The starting design was a helical minibinder of 79 residues, modelled against a CobQ/CobB/MinD/ParA nucleotide binding domain-containing protein from a Clostridiales bacterium. Every structure and binding outcome described here was predicted by computation, and none was measured in an assay.

Target sequence: MAADKHFFAPAGDKRLFIIVGAFGSGKTEFALNLALSLAGQGRPAALADLDLVNPYFRSREKSGMLEICGVKMIAPEGALRNADLPSIPPALPRLIYDKKTAGVVDVGGDRTGARVLAAYARDILKQDPSVWYVFNRSRYDNARNDAALTSLKQIEVSCGLRVNGIVHNTHLMGDTTAATVLWGFEAAKRLSELAGMPLVCHCARRDLIDELQTLSPLFPMTLYMNRPWEDG

Starting binder sequence: SELKELVSELKEQLVENGLERLAEQVAQLVFFIMNRRRDGDDDDDAEREIDRRMREIMGDEELSDDAREQFRRIIRSLR

Structure prediction before any mutation:
Amino acid sequence: MAADKHFFAPAGDKRLFIIVGAFGSGKTEFALNLALSLAGQGRPAALADLDLVNPYFRSREKSGMLEICGVKMIAPEGALRNADLPSIPPALPRLIYDKKTAGVVDVGGDRTGARVLAAYARDILKQDPSVWYVFNRSRYDNARNDAALTSLKQIEVSCGLRVNGIVHNTHLMGDTTAATVLWGFEAAKRLSELAGMPLVCHCARRDLIDELQTLSPLFPMTLYMNRPWEDG
Amino acid sequence: SELKELVSELKEQLVENGLERLAEQVAQLVFFIMNRRRDGDDDDDAEREIDRRMREIMGDEELSDDAREQFRRIIRSLR
Repeated sequence: MAADKHFFAPAGDKRLFIIVGAFGSGKTEFALNLALSLAGQGRPAALADLDLVNPYFRSREKSGMLEICGVKMIAPEGALRNADLPSIPPALPRLIYDKKTAGVVDVGGDRTGARVLAAYARDILKQDPSVWYVFNRSRYDNARNDAALTSLKQIEVSCGLRVNGIVHNTHLMGDTTAATVLWGFEAAKRLSELAGMPLVCHCARRDLIDELQTLSPLFPMTLYMNRPWEDG
Repeated sequence: SELKELVSELKEQLVENGLERLAEQVAQLVFFIMNRRRDGDDDDDAEREIDRRMREIMGDEELSDDAREQFRRIIRSLR
């Protein structure tokens, strides 16, 4: 009912979320957490995974688990039959126009996912999308603000969409501390100013949240893709 | 599947009662447990995290006895 404004929740009047960022920024992890949050709010939710390089094994296994949790998984059509011929999933155009379903689109780190979005850019824009750049100061492409801005602008050209928000996701996986996140915030704030767009939220592992109460809004993250408490 | 129905029913009940944060916690924990099992993870840290989150959910004062029992059924299906 009343939202805790200190914690991030996706706006109820937004339904299409395009998640972009440099390789290693954590955009897939953020996209998973966002999709589960949407499904937990009782909305029909879908996650479209456009990472066409190696989505097949992990995406297929995760599809059933996500559906149990209320998230419909949309993956390349060819992934089940022929991994050598990736194609646009037919459910993606339907998601773009389905006003009832909250859709999270994870744009892979390669150019193929961006091309898929570019093919639908005009249709996506009609839906007033959230297009969020995931920023991680610990990654080379984000270590300097001019490099991060360049990365952001190159993604805009590739996908034909304008980024309209920055998701702060600075982390060192299992080695992340509250100081790590605050260090990343300094750069994320400068990037927000340079790019002329807001910081959407500050992501951090759930166990760090109590130490980060000076940041708002916070998005407590569960790390699913890696074993962040384990460093074998 | 039966697990999908159990999870959906609990989440709907929680959302209807204004407990969206708990519904998100349930969805996150369910996915976490399933994803850990799929990867063959025997890590003690993961088990402690699961137990901690279960205690957080079960300890919430606004959780009804019916929702608590539904949550127990979900967890039994997963473990």

The binder sat mainly on its second helix, where Phe31 lay among target Leu36, Met65, Leu66, Cys69 and Tyr224, flanked by binder Val30, Phe32 and Met34. From the same helix, Glu24 hydrogen-bonded to target Ser37, Asn35 bonded to the backbone of target Tyr224, and Arg38 formed a salt bridge with target Glu61. The first helix leaned on target Ile68 through Leu3 and Lys4, while the third reached target Thr222 through Arg53. Each mutant was built from, and compared with, the best design so far, called the reference.

The first mutant, p.Arg21Phe + p.Glu24Asn, was predicted to bind far more weakly than the starting reference. Neither arginine nor phenylalanine at binder position 21 kept a steady contact with the target. At position 24, the shorter asparagine lost the hydrogen bond to target Ser37 and only grazed that surface. The lost bond may have contributed, but the two changes could not be judged separately, and both were dropped.

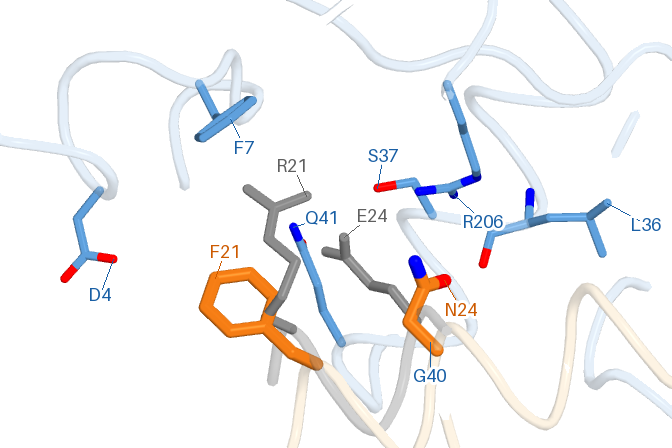
The p.Arg21Phe + p.Glu24Asn changes with target Phe7, Leu36, Ser37 and Gly40, showing old side chains in gray, new ones in orange and target residues in blue. Dashes in these pictures mark polar contacts in a single prediction; the text counts only contacts that most of the models share.

With p.Ala46Ile, predicted affinity sank below that of the reference. Ala46, in the binder's third helix, had no lasting target partner, and the bulkier isoleucine merely brushed target Trp229. Elsewhere, binder Arg21 gained packing against target Phe7, and binder Gln28 against target Leu36. These gains did not explain the decline, a reminder that extra contacts need not make a better design.

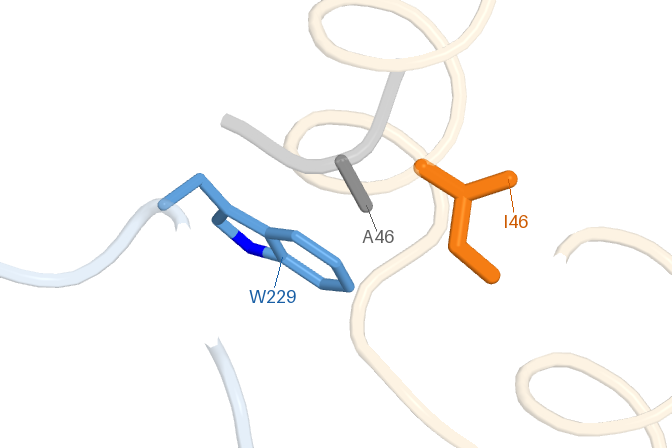
The p.Ala46Ile change with target Trp229.

As a result of p.Arg21Glu + p.Phe31Leu, computed affinity decreased sharply. The mutant could not be placed on the target with confidence, so there were no new contacts to interpret. One change reversed a charge that had no steady target partner, and the other shrank the side chain at the center of the hydrophobic patch. The pair was discarded without revealing which mattered.

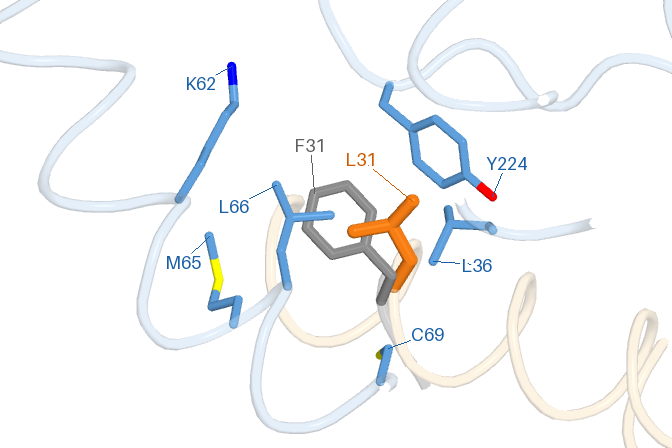
The p.Phe31Leu change, overlaid on the earlier design's pose, with target Leu36, Met65, Leu66, Cys69 and Tyr224.

As for p.Phe31Leu + p.Asn35Ile, this mutant was predicted to bind far more tightly. Binder Leu31 kept the partners of the phenylalanine and added target Leu32. Binder Ile35 gave up the backbone hydrogen bond to target Tyr224 and packed against that residue and target Phe57 instead. Elsewhere, binder Glu20 met target Gln41, binder Arg21 met target Phe7, and binder Gln28 gained a backbone hydrogen bond with target Tyr224. Branched aliphatic side chains plausibly fitted this largely nonpolar surface well, although neither change could take sole credit. Leu31 had just appeared in a much poorer mutant, so its companion evidently mattered. Both changes were carried forward in the new reference.

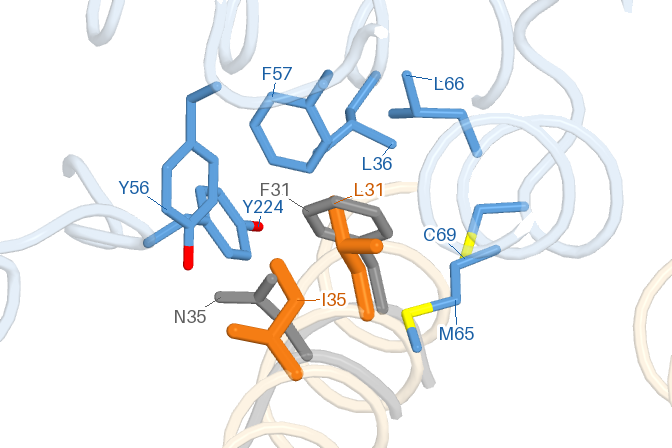
The p.Phe31Leu + p.Asn35Ile changes with target Leu36, Phe57, Met65 and Tyr224.

The p.Arg21Tyr + p.Asp43Glu form gripped the target much less tightly in the model. Binder Arg21 had rested on target Phe7, whereas the tyrosine lay against target Met1. Position 43, in a binder loop, had no stable target contact with either acidic side chain. The switch of partners was a thin explanation for so large a loss, and neither change was kept.

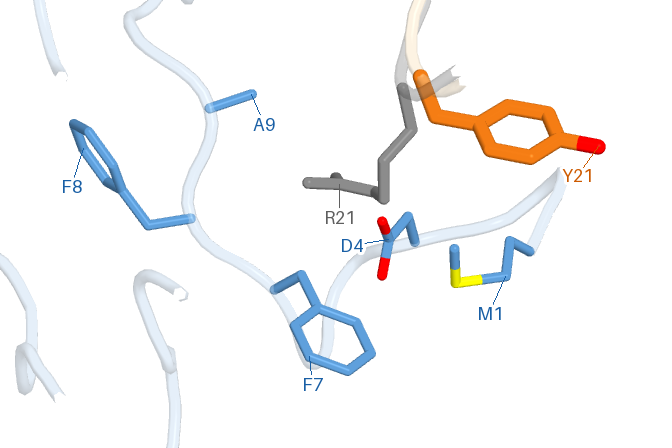
The p.Arg21Tyr change with target Met1, Phe7 and Phe8.

Swapping in p.Asp39Asn + p.Asp43Ser left a far weaker predicted binder. In the reference, binder Asp39 only skimmed target Tyr56 and Lys62, and Asp43 had no steady partner. The mutant had no reliable placement. Removing two negative charges around the end of the second helix might have reduced attraction to target Lys62 or unsettled the following loop, but the contacts could not establish either.

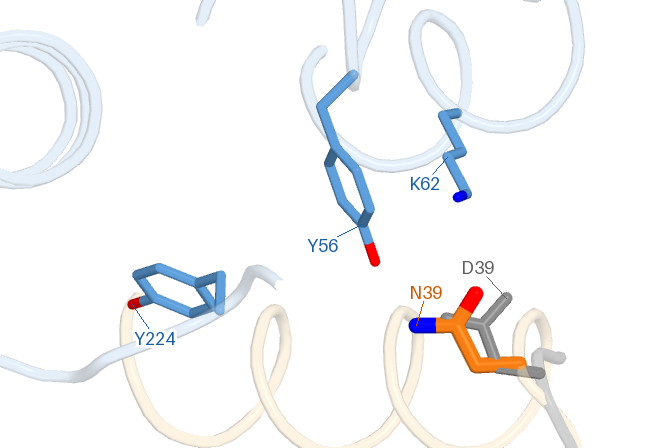
The p.Asp39Asn change, overlaid on the earlier design's pose, with target Tyr56, Lys62 and Tyr224.

Set against the reference, the p.Glu20Pro mutant was predicted to bind far more weakly. Glu20 had packed against target Gln41 from the beginning of the binder's second helix, and with proline there no trustworthy pose emerged. Proline restricts the backbone and lacks an amide hydrogen, so it may have disturbed how this helix began, besides removing the glutamate's contact.

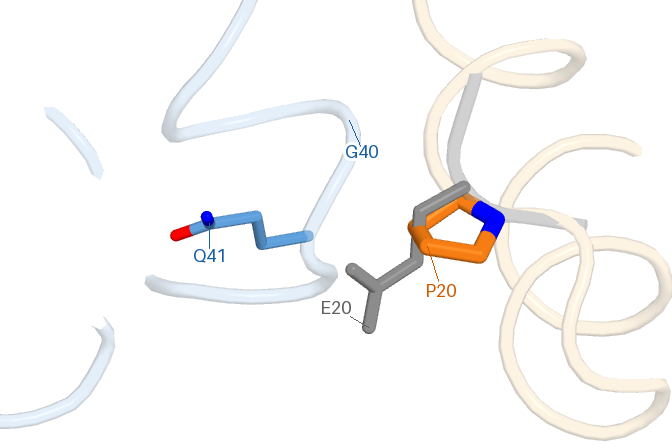
The p.Glu20Pro change, overlaid on the earlier design's pose, with target Gly40 and Gln41.

With p.Ala27Leu, predicted affinity rose above that of the reference. Ala27, on the target-facing side of the binder's second helix, had scarcely reached target Leu36 and Cys69. Leucine extended far enough to pack against target Ala39 and Cys69. Because this change came alone, the gain could be assigned to it, most likely through filling spare room beside the hydrophobic patch. It joined Leu31 and Ile35 in the reference.

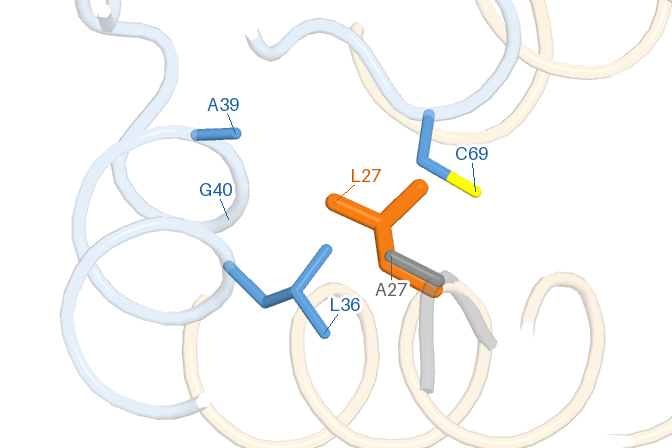
The p.Ala27Leu change with target Leu36, Ala39, Gly40 and Cys69.

After p.Arg52Tyr, computed affinity held about steady. Arg52, in the binder's third helix, had made only glancing contact with target Asp207, and the tyrosine found no lasting partner. Opposite charges that hardly meet probably contribute little, and the reference stayed as it was.

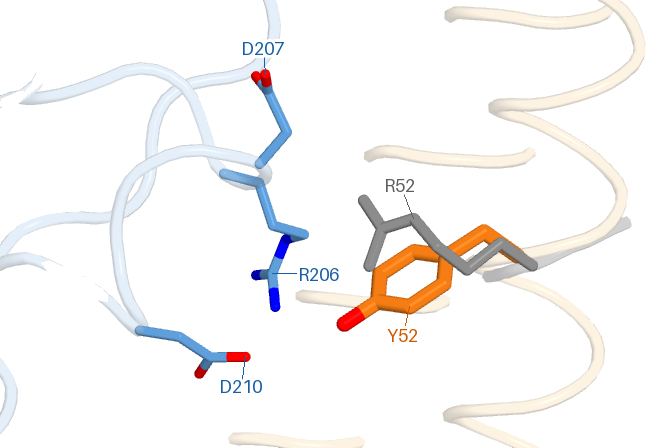
The p.Arg52Tyr change with target Arg206, Asp207 and Asp210.

In the case of p.Lys4Leu, the binder was predicted to hold the target far more loosely. Lys4, in the first helix, had lain against target Ile68. Leucine touched target Gly64 and Met65 as well, but the whole pose shifted. Binder Val7 and Leu27 gained packing against target Met65, and binder Lys11 bonded to the backbone of target Ile68. Meanwhile, binder Leu3 lost target Ile68, and binder Val15 lost target Gln41 and Gly42. The new hydrophobic contact seemed to draw the binder into a poorer overall position, and the change was rejected.

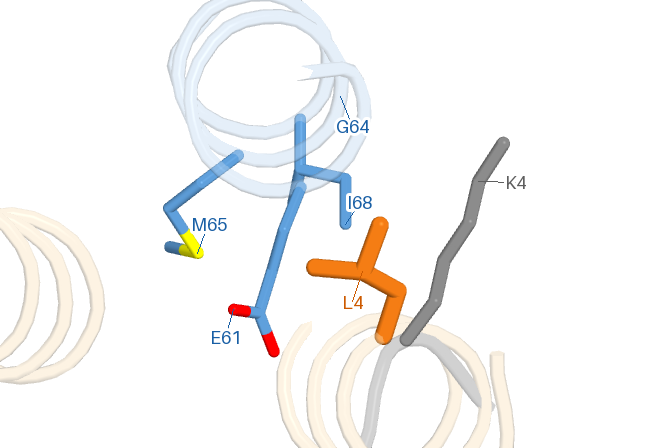
The p.Lys4Leu change, with the old binder overlaid on the new pose, beside target Gly64, Met65 and Ile68.

The p.Arg21Tyr + p.Glu56Lys form was expected to grip about as tightly as the reference. Binder Arg21 had packed against target Phe7 and bonded to the backbone of target Phe8, while the tyrosine rested on target Ala2. At binder position 56, lysine lost a faint contact with target Arg206, which formed a salt bridge with binder Glu24. Gains and losses may have cancelled, and neither change was kept. Tyr21 was tolerated in this setting, so it could not simply be blamed for the earlier loss.

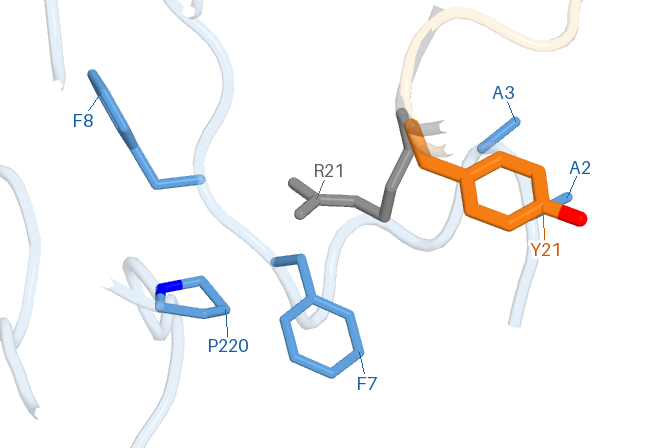
The p.Arg21Tyr change with target Ala2, Phe7 and Phe8.

Introducing p.Arg38Ile left a binder predicted to be about equally good. Near the end of the second helix, isoleucine preserved the packing against target Glu61 and Met65 but could not form the salt bridge with Glu61. That bridge probably added little net benefit, as is common where water competes for charged groups. Arginine remained in the reference.

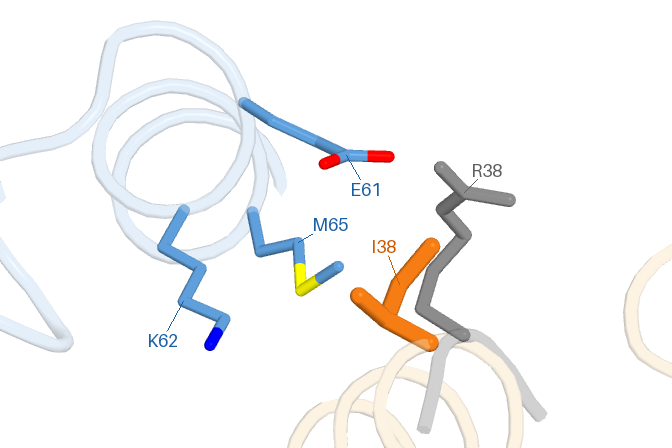
The p.Arg38Ile change with target Glu61, Lys62 and Met65.

Side by side, the p.Ala46Ser mutant and the reference were predicted to bind about the same. Neither small side chain engaged the target steadily from the third helix. Binder Arg36 gained a hydrogen bond to the backbone of target Leu223 with no evident benefit, and alanine was retained.

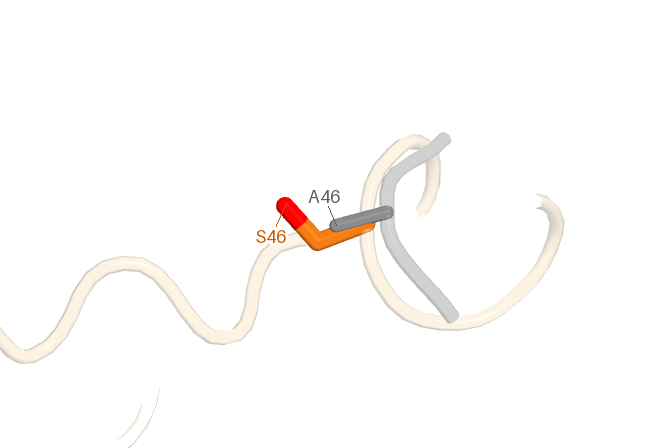
The p.Ala46Ser change, with no target residue near enough to be drawn.

The modelled affinity of p.Asp39Glu stayed roughly level with the reference. In this reference, binder Asp39 hydrogen-bonded to target Tyr56 and formed a salt bridge with target Lys62. The longer glutamate kept the charge but only brushed target Tyr56 and Asn226. The exact geometry of those polar contacts therefore appeared dispensable, although the change offered no gain to carry forward.

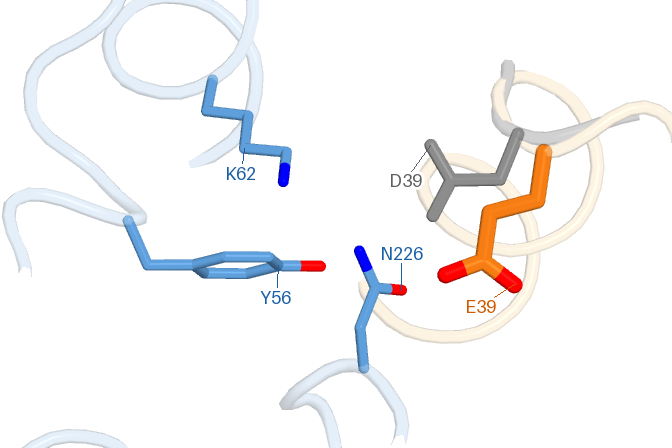
The p.Asp39Glu change with target Tyr56, Lys62 and Asn226.

Following p.Glu20Asp + p.Glu62Lys, predicted affinity was essentially unchanged. Binder Asp20 still packed against target Gln41, suggesting that a shorter acid could serve there. Glu62, in a binder loop, had been in marginal contact with target Met1, and the lysine had no regular partner. Neither change was adopted.

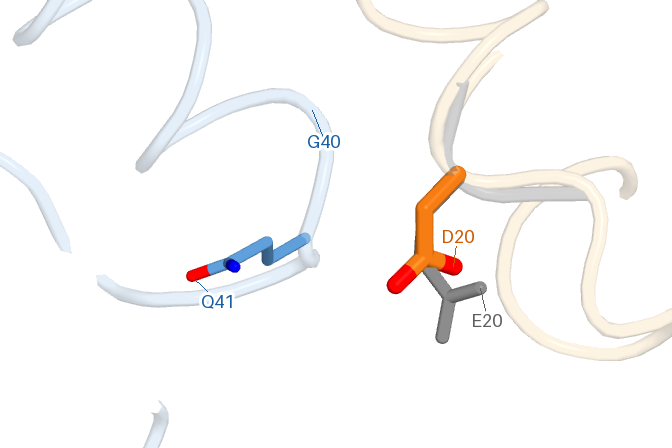
The p.Glu20Asp change with target Gly40 and Gln41.

As for p.Arg21Gln + p.Asp60Asn, the mutant was computed to bind much like the reference. Binder Gln21 only grazed target Phe7, Phe8 and Ala9, giving up the arginine's packing and hydrogen bond. Position 60, in a binder loop, had no steady target contact before or after, and binder Asp39 lost its salt bridge with target Lys62. The reference stood, and these peripheral contacts again looked expendable.

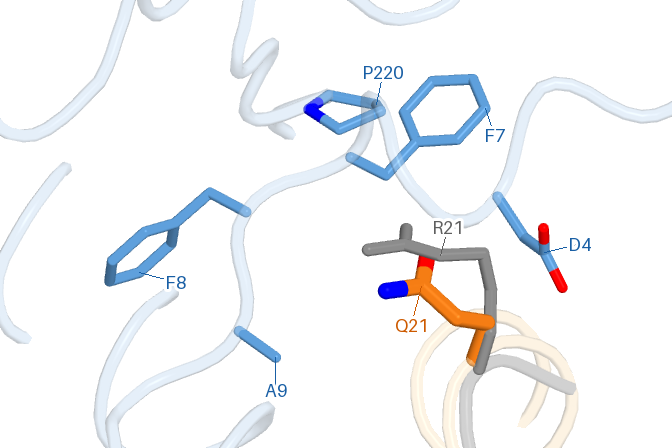
The p.Arg21Gln change with target Phe7, Phe8 and Ala9.

The p.Lys4Arg form gripped the target about as tightly as the reference in the model. Arginine kept the packing against target Ile68 and added a salt bridge with target Glu67, without earning a place in the reference. Taken with the leucine result, this suggested that binder position 4 suited a long, positively charged side chain.

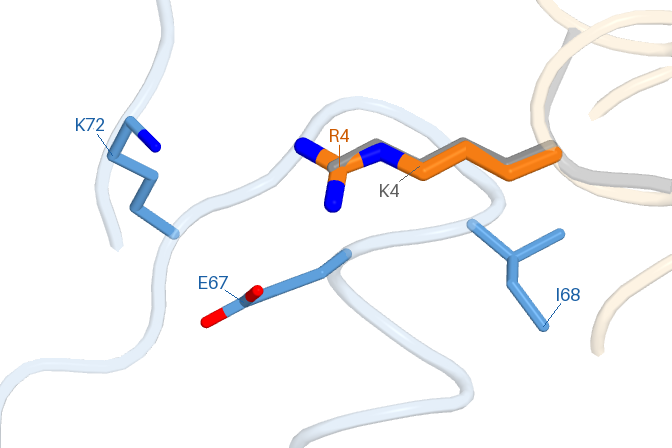
The p.Lys4Arg change with target Glu67, Ile68 and Lys72.

Swapping in p.Glu24Ser + p.Ile35Asp left a binder of about equal predicted strength. Binder Ser24 lost the hydrogen bond to target Ser37, and binder Gln28 lost one to target Asn33. At binder position 35, packing against target Tyr56, Phe57 and Tyr224 gave way to a hydrogen bond with Tyr56 and a salt bridge with target Lys62. These new bonds may have offset the losses, implying that position 35 could use either aromatic or polar neighbors. The Ser37 bond was evidently not essential here. Neither change was kept.

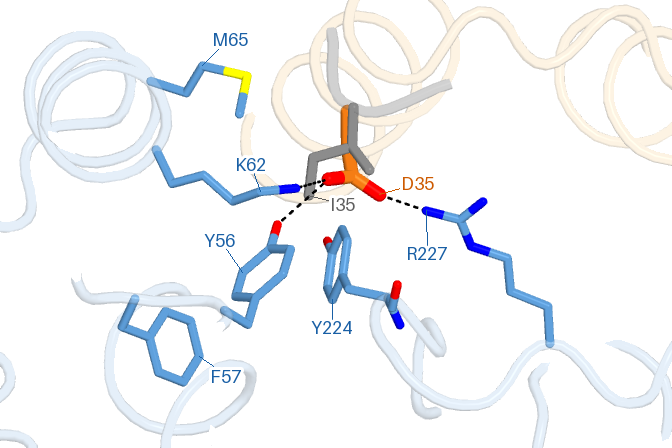
The p.Ile35Asp change with target Tyr56, Phe57, Lys62 and Tyr224.

The best design overall carried p.Ala27Leu + p.Phe31Leu + p.Asn35Ile. It was predicted to bind far more tightly than the starting design, and its interface was modelled with confidence.

Final binder sequence: SELKELVSELKEQLVENGLERLAEQVLQLVLFIMIRRRDGDDDDDAEREIDRRMREIMGDEELSDDAREQFRRIIRSLR

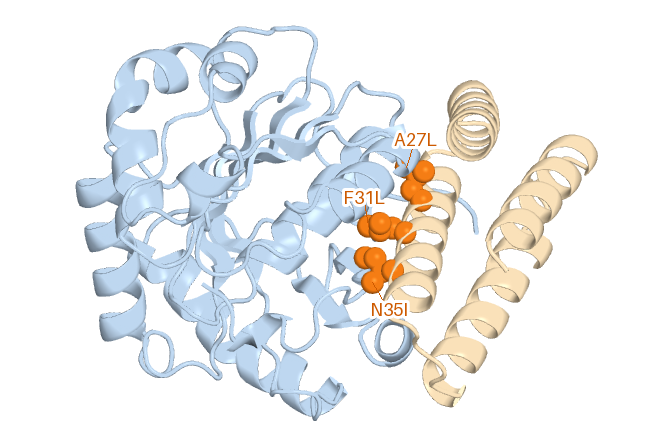
The whole final complex, with the target in pale blue, the binder in pale orange and the side chains that differ from the start as orange spheres.

For this target, the predictions favored a helix with a continuous nonpolar face. Binder Leu27, Val30, Leu31, Phe32, Met34 and Ile35 covered the surface around target Leu36, Phe57, Met65, Cys69 and Tyr224. Leucine in place of alanine at position 27 was the only gain traced to a single change. Leu31 and Ile35 were favored as a pair, although Asp35, given polar partners, was tolerated alongside Ser24. Binder Leu3, Lys4 and Val7 supported this face at target Ile68, with lysine or arginine preferred at position 4, while binder Gln28 supplied hydrogen bonds nearby.

Around the edge, the predictions accepted either acidic side chain at binder positions 20 and 39, and gaining or losing a salt bridge generally made little difference. They disfavored proline at binder position 20, isoleucine at 46, the joint removal of the charges at 39 and 43, and leucine at 4, which gained local packing but displaced the binder. Replacing binder Arg21 gave mixed results and was never tested alone. Above all, they favored filling out the central hydrophobic contact while leaving the surrounding helices seated.